# Shaping a nanobody against a DUF1488 protein

An arginine sits on one helix of the DUF1488 domain-containing protein from Sphingobium phenoxybenzoativorans, offering a binder both a positive charge and a long side chain to lean against. Around it lie acidic residues, tryptophans and a stretch of aliphatic surface. The binder here is a 114-residue nanobody.

Target sequence: MGRIKLTFDWANARAKDGALWIDCHDGSNIVAKISQDTMNAAIKGASSDLIDHERGRRQWLETAIRRRYIATRASGGATKRRPDHVEVLIVGKEDFA

Starting nanobody: QVQLVESGGGLVQAEGSLRLSCLVSGDFLFLFYMGWYRQAPGKQREFVARINSFGETKYADSVRGRFTISKDNSKKTLYLQMGSLQPEDTAVYYCRLSTLSDYWGQGTQVTVSS

This is the structural model for those sequences.
């Protein structure tokens, strides 16, 4: 199993409909969605040392998005598709380990 | 953009009290922590206190038991109640908002005279 090539466009991260939306790429366009409720639940289990700094917060989020990405591929690709052919990854609390 | 405006600093006698406020304005993505830091002349900026989105707090050992951090989400305001102030608490106090990015206020001077 090779290293996943999922890259993130933090410059275009945006708040919409009570969620964080982050553009990602694996050779195709992907959007990750993390609701405020999911974030709130996940923060309770997070190491404060990790998420105290901006870089650590981004890595923490990226790790969760990668877990959802892998899980979605393992289950046969039950992803939310937008009409413009952008795959949507809906990140849940379970993705934050 | 996000702006943080501190207020409530000033000159106070030793053993006195002050309450600092930090008003947050602008749009931001997800709140992780809000906090207070301070910098005395010739020293590095140091952590004082922080509060997460659930109200859980952390304090520097030097202020534990004397300072209380709190927030009012409806007013978008962070507070630092400082009691039993000592000359060693003299510093510029900075508000920090930690979202996906870190934002800092311009600081408010606290001077504790003996």
């Amino acid at each position: 199993m090779g290293r996943i090539k999922l890259t993130f466009d933090w410059a275009n991260a945006r708040a919409k409909d009570g969620a964080l939306w982050i553009d990602c790429h694996d050779g195709s366009n992907i959007v990750a969605k993390i609701s405020q409720d999911t974030m709130n639940a996940a923060i309770k289990g997070a190491s404060s040392d990790l998420i105290d700094h901006e870089r650590g917060r981004r890595q923490w989020l990226e790790t969760a998005i990668r877990r959802r990405y892998i899980a979605t591929r393992a289950s046969g690709g039950a992803t939310k598709r937008r009409p413009d052919h952008v795959e949507v990854l809906i990140v849940g609390k379970e993705d934050f380990a | 953009q996000v702006q943080l405006v501190e207020s409530g600093g000033g000159l106070v006698q030793a053993e006195g009290s002050l309450r600092l406020s930090c008003l947050v304005s602008g749009d931001f993505l997800f709140l992780f922590y809000m906090g207070w830091y301070r910098q005395a002349p010739g020293k590095q900026r140091e952590f004082v206190a922080r509060i997460n989105s659930f109200g859980e707090t952390k304090y520097a050992d030097s202020v534990r038991g004397r300072f209380t951090i709190s927030k009012d989400n409806s007013k978008k305001t962070l507070y630092l109640q400082m009691g039993s102030l000592q000359p060693e608490d003299t510093a510029v106090y900075y508000c920090r908002l930690s979202t996906l990015s870190d934002y800092w206020g311009q600081g408010t001077q606290v001077t504790v005279s003996s």

Every structure and binding effect below comes from prediction, and none from measurement. Residues are numbered sequentially along each chain, without an antibody numbering scheme.

In the starting model, the nanobody's Phe30 and Phe32 in CDR1 cover hydrophobic surface around the target's Met39. Its Arg50 in CDR2 and Arg96 in CDR3 pair with the target's Asp52, while its Asp102 pairs with that helical arginine, Arg57. All substitutions are in the nanobody, and each mutant is built on and compared with the current lead, initially the starting design.

1. What do S98F + L100S do in CDR3? They are predicted to weaken binding sharply. The nanobody's Leu100 lies against the target's Trp10 and Leu20, while Ser98 only grazes the target's Arg57. The mutant has no reliable modelled pose, so lost hydrophobic contact at 100 and crowding at 98 are both just possible explanations.

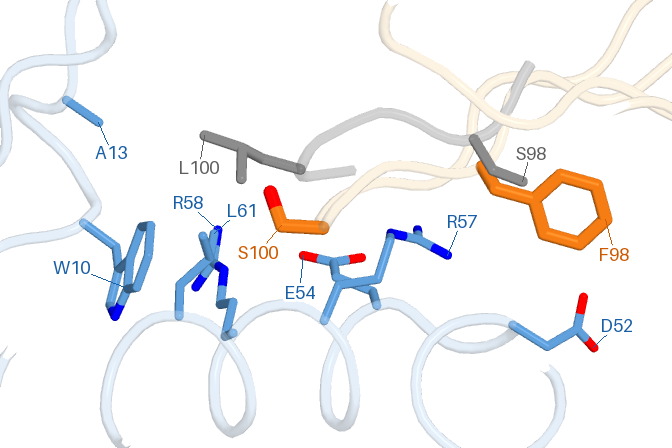
L100S and S98F, overlaid on the earlier pose near the target's Trp10 and Arg57, with old side chains gray, new ones orange and target residues blue. These views use one predicted model apiece and draw its polar contacts as dashes; a bond that most other predictions lack is treated as absent in the text.

2. How does F30S fare in CDR1? It is predicted to weaken binding. The phenylalanine rests on the target's Ala19, Leu20, Gln36 and Met39, and with serine the complex cannot be placed confidently. A small polar side chain probably leaves this largely hydrophobic patch uncovered.

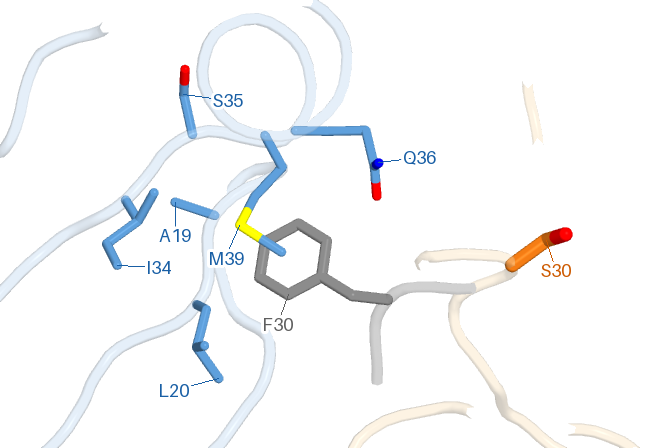
F30S, overlaid on the earlier pose beside the target's Ala19, Leu20, Gln36 and Met39.

3. What about Y33Q, further along CDR1? Predicted binding becomes much weaker. The tyrosine lies against the target's Ile51 and Asp52, whereas the glutamine mutant yields no dependable pose. A flexible amide is presumably a poor replacement for a flat ring against isoleucine.

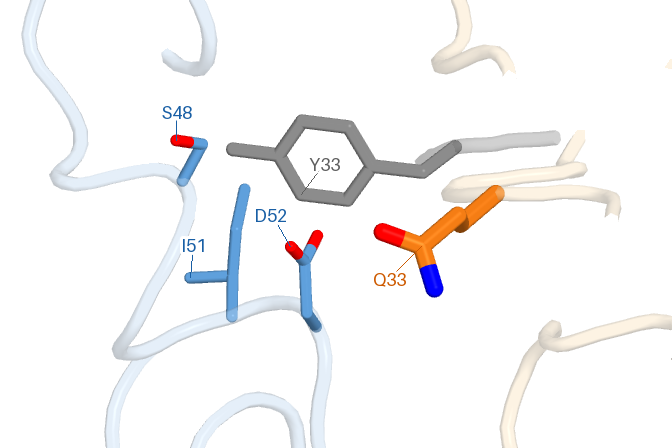
Y33Q with the target's Ser48, Ile51 and Asp52.

4. What comes of Y33F + S101R? The pair is predicted to strengthen binding and becomes the current lead. Phe33 keeps the tyrosine's contacts with the target's Ile51 and Asp52, so the hydroxyl appears dispensable. In CDR3, Arg101 only brushes the target's Glu54 and Arg57, much as serine does. These contacts do not explain the gain, and neither substitution can take the credit alone.

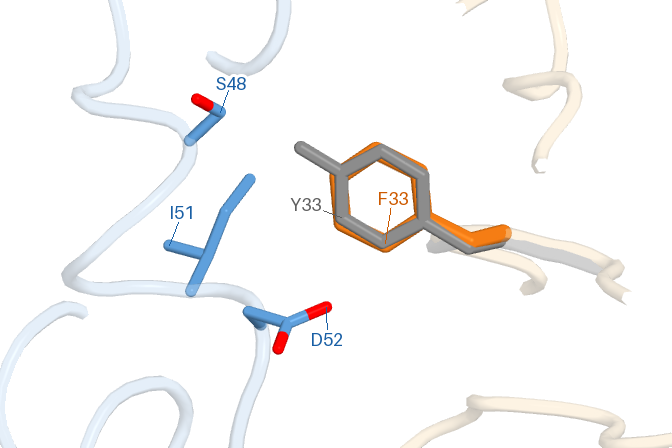
Y33F beside the target's Ser48, Ile51 and Asp52.

5. Does L100I make a difference? Predicted binding is essentially unchanged, and the current lead keeps leucine. Both side chains touch the target's Leu20, suggesting that this spot accepts either branching pattern. The nanobody's Arg101 also comes near the target's Arg58, a meeting of like charges with no evident net cost.

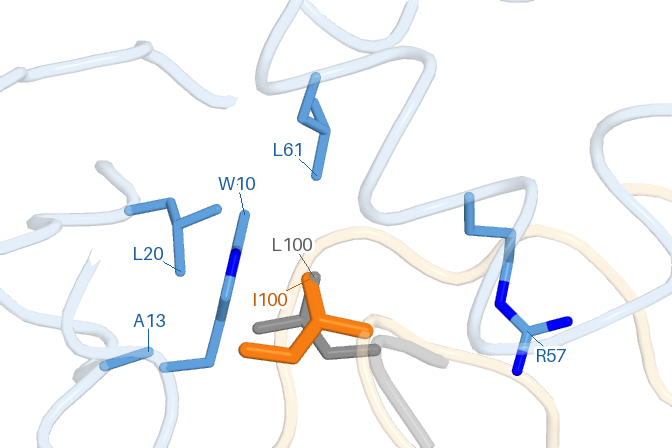
L100I among the target's Trp10, Ala13, Leu20, Arg57 and Leu61.

6. What happens with F30I + R96S + T99D? The prediction is for far weaker binding, with no trustworthy pose. The mutant shrinks the side chain facing the target's Leu20 and Met39 and removes Arg96's salt bridge to the target's Asp52. It also puts an acid at 99, whose backbone hydrogen-bonds to the target's Arg57 in the current lead. Their separate effects cannot be told apart.

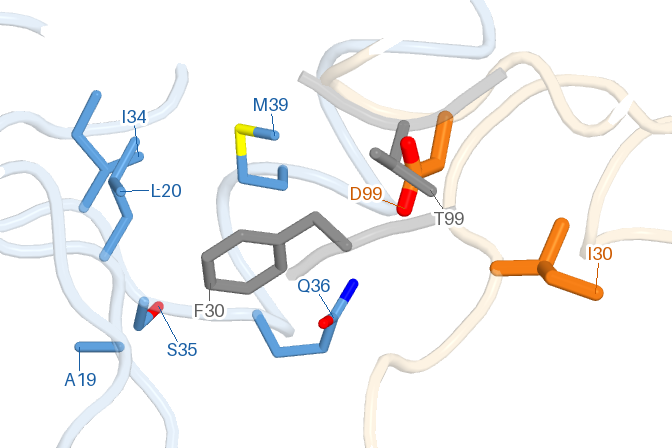
F30I and T99D, overlaid on the earlier pose, with target residues including Leu20, Gln36 and Met39.

7. How does the target receive L29Y + S98H + L100R? Together they are predicted to weaken binding greatly. In the current lead, Leu29 in CDR1 touches the target's Ala15, Ser98 skims its Arg57, and Leu100 meets its Leu20. No convincing pose emerges for the mutant. Extra bulk may be to blame, or a positive charge on a hydrophobic patch near the target's arginines.

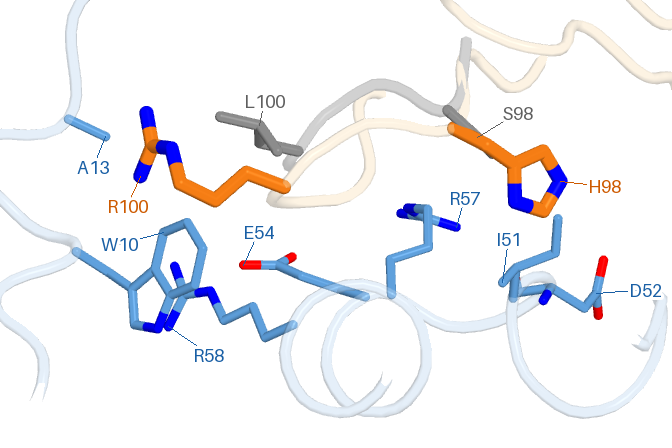
L100R and S98H, overlaid on the earlier pose near the target's Trp10, Asp52, Arg57 and Arg58.

8. What does F33R bring? It is predicted to weaken binding severely. Arginine could in principle pair with the target's Asp52, but the model finds no settled pose. The nanobody's Arg50 and Arg96 already serve that aspartate, so another positive charge may crowd them while sacrificing the ring's contact with the target's Ile51.

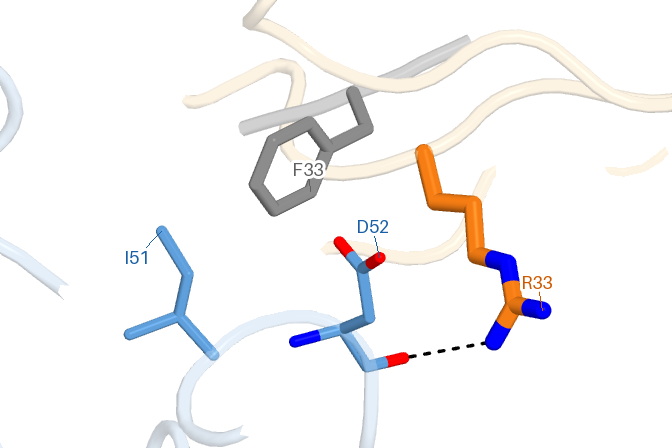
F33R next to the target's Ile51 and Asp52.

9. What is the effect of F33L + R50K + R96K? The combination is expected to weaken binding. Leu33 touches the target's Asp52 but no longer its Ile51. Lys50 preserves the salt bridge to Asp52 but loses the hydrogen bond to the target's Ser48, and Lys96 makes no lasting contact. Keeping the same charges and general hydrophobicity evidently does not preserve this cluster's geometry.

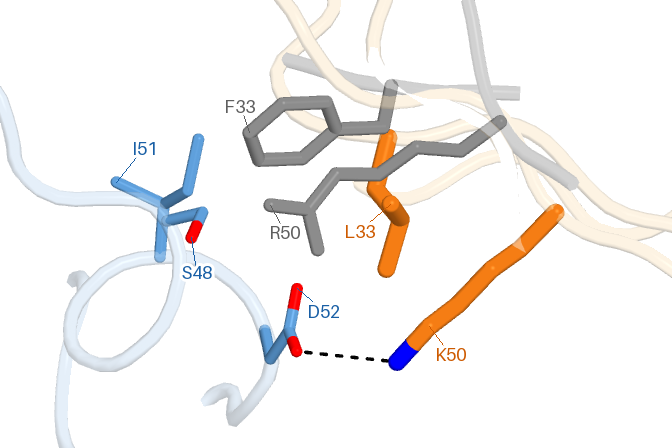
F33L and R50K facing the target's Ser48, Ile51 and Asp52.

10. Where do R96H + T99Y take the design? They are predicted to weaken binding. His96 gives up the salt bridge and hydrogen bond to the target's Asp52, while Tyr99 keeps the backbone bond to its Arg57. The nanobody shifts, separating its Phe30 from the target's Gln36. New contacts, including a hydrogen bond from its Ser98 to Arg57, apparently do not compensate.

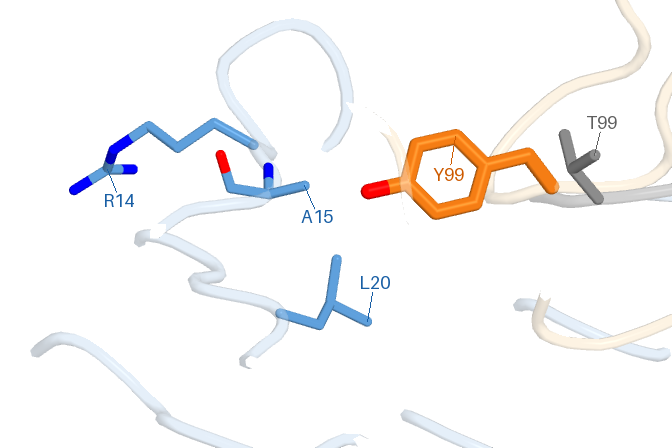
T99Y with the target's Arg14, Ala15 and Leu20.

11. How do F32I + D102S perform? Modelled binding weakens by a wide margin. Phe32 nestles among the target's Met39, Ile43, Ile51, Arg57 and Trp60, yet isoleucine holds none of them steadily. Ser102 hydrogen-bonds to the target's Glu54 but forfeits the salt bridge to Arg57, and the pose moves. Either the vacated pocket or the lost charge pair could account for the drop.

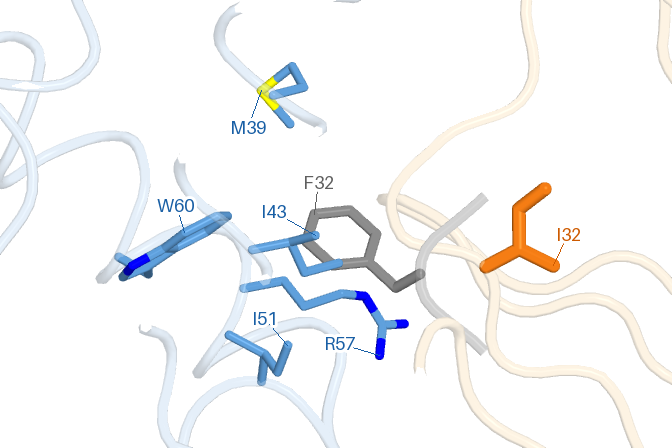
F32I amid the target's Met39, Ile43, Ile51, Arg57 and Trp60.

12. What follows from L31V in CDR1? It is predicted to strengthen binding, and this mutant takes over as the current lead. Leucine just grazes the target's Ile43, and valine just grazes its Met39. Nearby, the nanobody's Leu29 gains the target's Leu20 while Phe32 loses Ile43. The benefit may lie in how the loop sits, since direct contacts explain little.

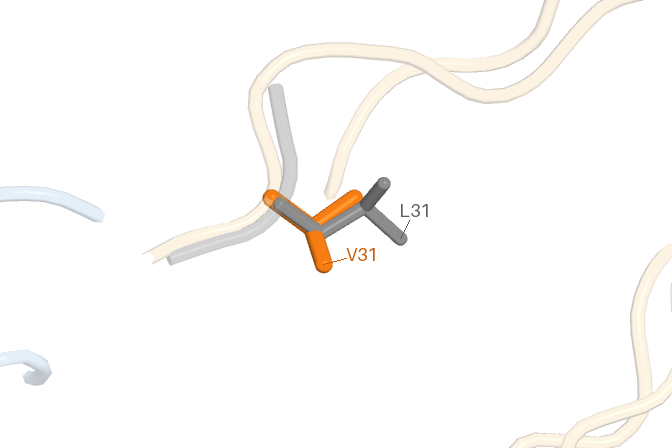
L31V, with no target residue near enough to be drawn.

13. What do the models make of F33W + S53G + R101I? They predict weaker binding. Trp33 only skims the target's Ser48 and Ile51, so a larger ring does not appear to fit better. Gly53 in CDR2 loses serine's light touch on the target's Asn40 and Ile43. Ile101 gains contact with the target's Glu54, but the mutant as a whole still falls behind.

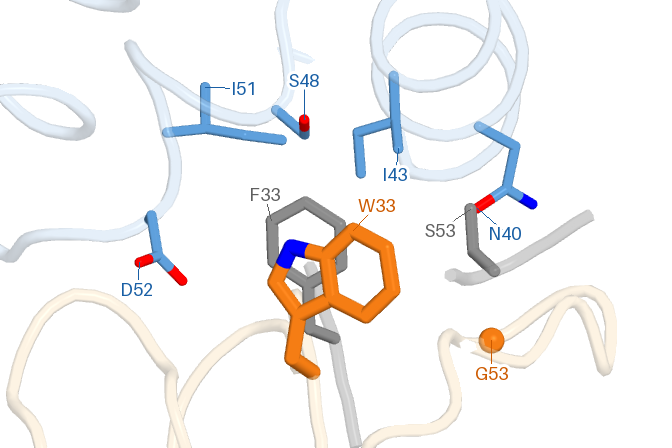
F33W and S53G near the target's Asn40, Ile43, Ser48 and Ile51.

14. What results from F54V + T57I + L100Y? The set is predicted to strengthen binding and is carried forward as the current lead. Tyr100 retains contact with the target's Trp10 and Leu20, reaches its Ala13 and hydrogen-bonds to that residue's backbone. Its own backbone bonds to the target's Arg58. In CDR2, Val54 touches the target's Asn40 as well as Ile43 and Lys44, while Ile57 has no stable partner. The nanobody's Phe30 also gains the target's Ile34 and Leu61. Tyrosine's mix of ring and hydroxyl is a plausible contributor, though it is not tested alone.

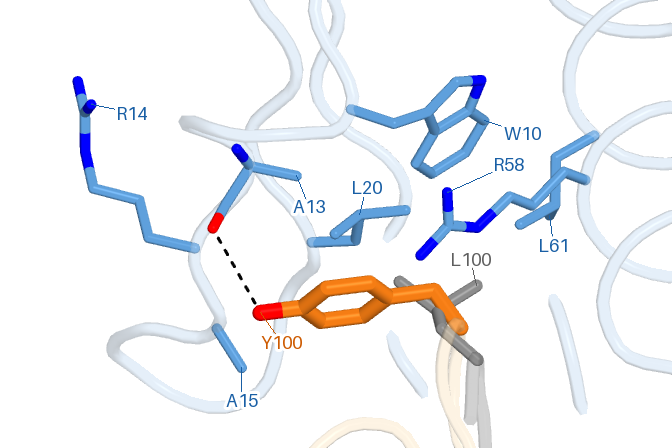
L100Y among target residues including Trp10, Ala13, Leu20 and Arg58.

15. What changes with F30I + D102L? A large weakening of binding is predicted. Ile30 still covers the target's Leu20, Gln36 and Met39 but loses Ile34, Ser35, Leu61 and the backbone bond to Gln36. Leu102 drops away from the target, giving up both the Arg57 salt bridge and a backbone bond to Glu54. With CDR1 still partly seated, the missing acid is a reasonable suspect.

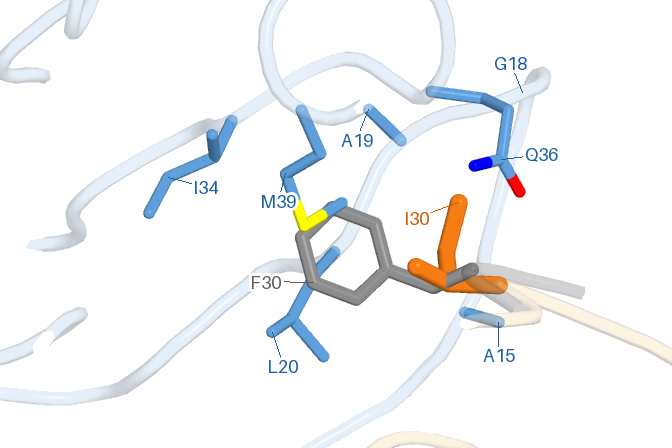
F30I against target residues including Ala19, Leu20, Gln36 and Met39.

16. How do V31N + S98R + D102Y turn out? They are computed to weaken binding substantially. Asn31 keeps the backbone hydrogen bond to the target's Gln36. Arg98, however, brings a positive charge up against the target's Arg57 and Arg58, while Tyr102 abandons the Arg57 salt bridge. Adding a base and removing an acid probably both work against this positive patch.

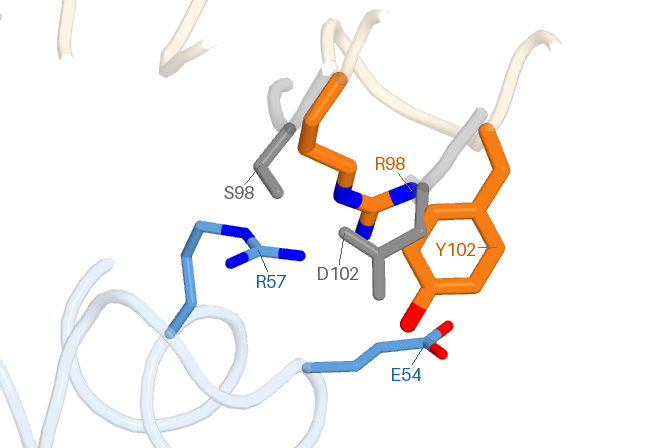
D102Y and S98R beside the target's Glu54 and Arg57.

17. What about S53M + R96K + T99E? Binding is predicted to weaken markedly. Met53 trades serine's hydrogen bond to the target's Asn40 for packing against Met39, Asn40 and Ile43. Lys96 hardly reaches the target's Asp52, and Glu99 keeps the backbone bond to Arg57 without adding a salt bridge. The nanobody's Phe30 and Val31 also lose contacts, hinting that CDR1 is disturbed.

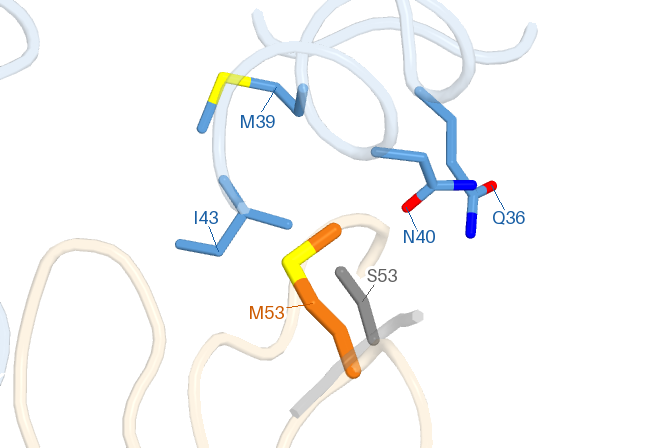
S53M with the target's Gln36, Met39, Asn40 and Ile43.

18. What does F33I do by itself? It is predicted to weaken binding considerably. Isoleucine touches the target's Asp52 instead of Ile51. The nanobody's Phe30 loses the target's Leu61, and Val31 loses its bond to the target's Gln36. Hydrophobicity alone seems insufficient here, and the ring's shape may help seat the whole loop.

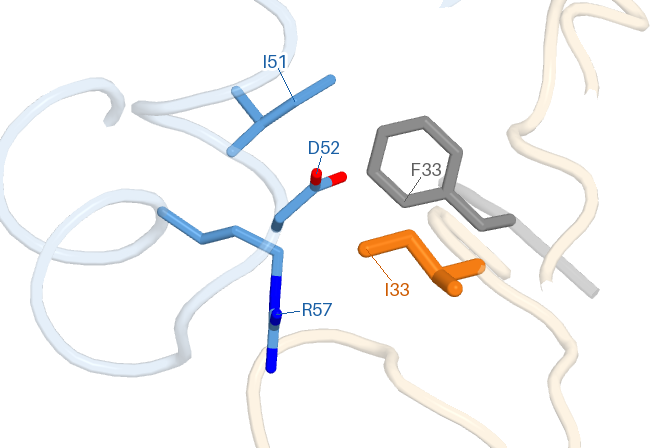
F33I near the target's Ile51, Asp52 and Arg57.

19. How do F30I + R96K fare together? Predicted binding stays about level, and the current lead stands. Ile30 covers the target's Ala19, Leu20, Ser35, Gln36 and Met39, while Lys96 loses the salt bridge to its Asp52. New contacts from the nanobody's Phe32 to the target's Ile51, and from Arg101 to the target's Glu54, may compensate. This tolerance points toward the accompanying substitutions, such as D102L, in the earlier losses involving F30I or R96K.

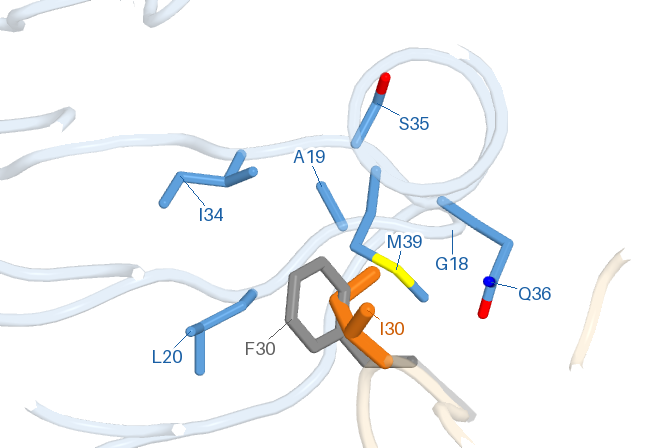
F30I beside target residues including Ala19, Leu20, Ser35, Gln36 and Met39.

The best design overall is mutant 14, which carries L31V + Y33F + F54V + T57I + L100Y + S101R. It is predicted to bind much more strongly than the starting nanobody, although confidence in the modelled interface is only moderate.

Final nanobody: QVQLVESGGGLVQAEGSLRLSCLVSGDFLFVFFMGWYRQAPGKQREFVARINSVGEIKYADSVRGRFTISKDNSKKTLYLQMGSLQPEDTAVYYCRLSTYRDYWGQGTQVTVSS

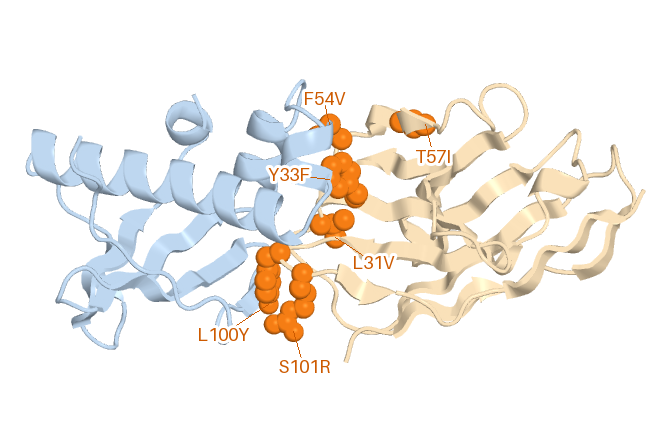
The whole final complex, with the target pale blue, the binder pale orange and side chains that differ from the start as orange spheres.

The predictions favor a hydrophobic CDR1. Nanobody position 30 needs a sizeable nonpolar side chain over the target's Leu20 and Met39: phenylalanine fits, isoleucine can be tolerated, and serine falls short. Phe32 fills the pocket beside the target's Trp60 and is worth keeping, though its replacement is tested only in combination. Position 33 does best with a single aromatic ring against the target's Ile51, and glutamine, arginine and isoleucine each fare badly there. At position 31, valine is preferred to leucine.

At the edges, the predictions favor a hydrophobic residue at nanobody position 100 against the target's Trp10 and Leu20, with the best design using a tyrosine that also bonds to the backbone of the target's Ala13. That design places Ser53 and Val54 along the target's helix near Asn40 and Ile43.

Among the charges, the predictions favor keeping the nanobody's Asp102 opposite the target's Arg57, since every mutant lacking it falls far behind, albeit alongside other substitutions. Arg50 and Arg96 suit the target's Asp52, although the salt bridge from position 96 is not indispensable. The same combined mutants argue for avoiding bulky or positive side chains at nanobody position 98, acids or tyrosine at 99, and serine or arginine at 100.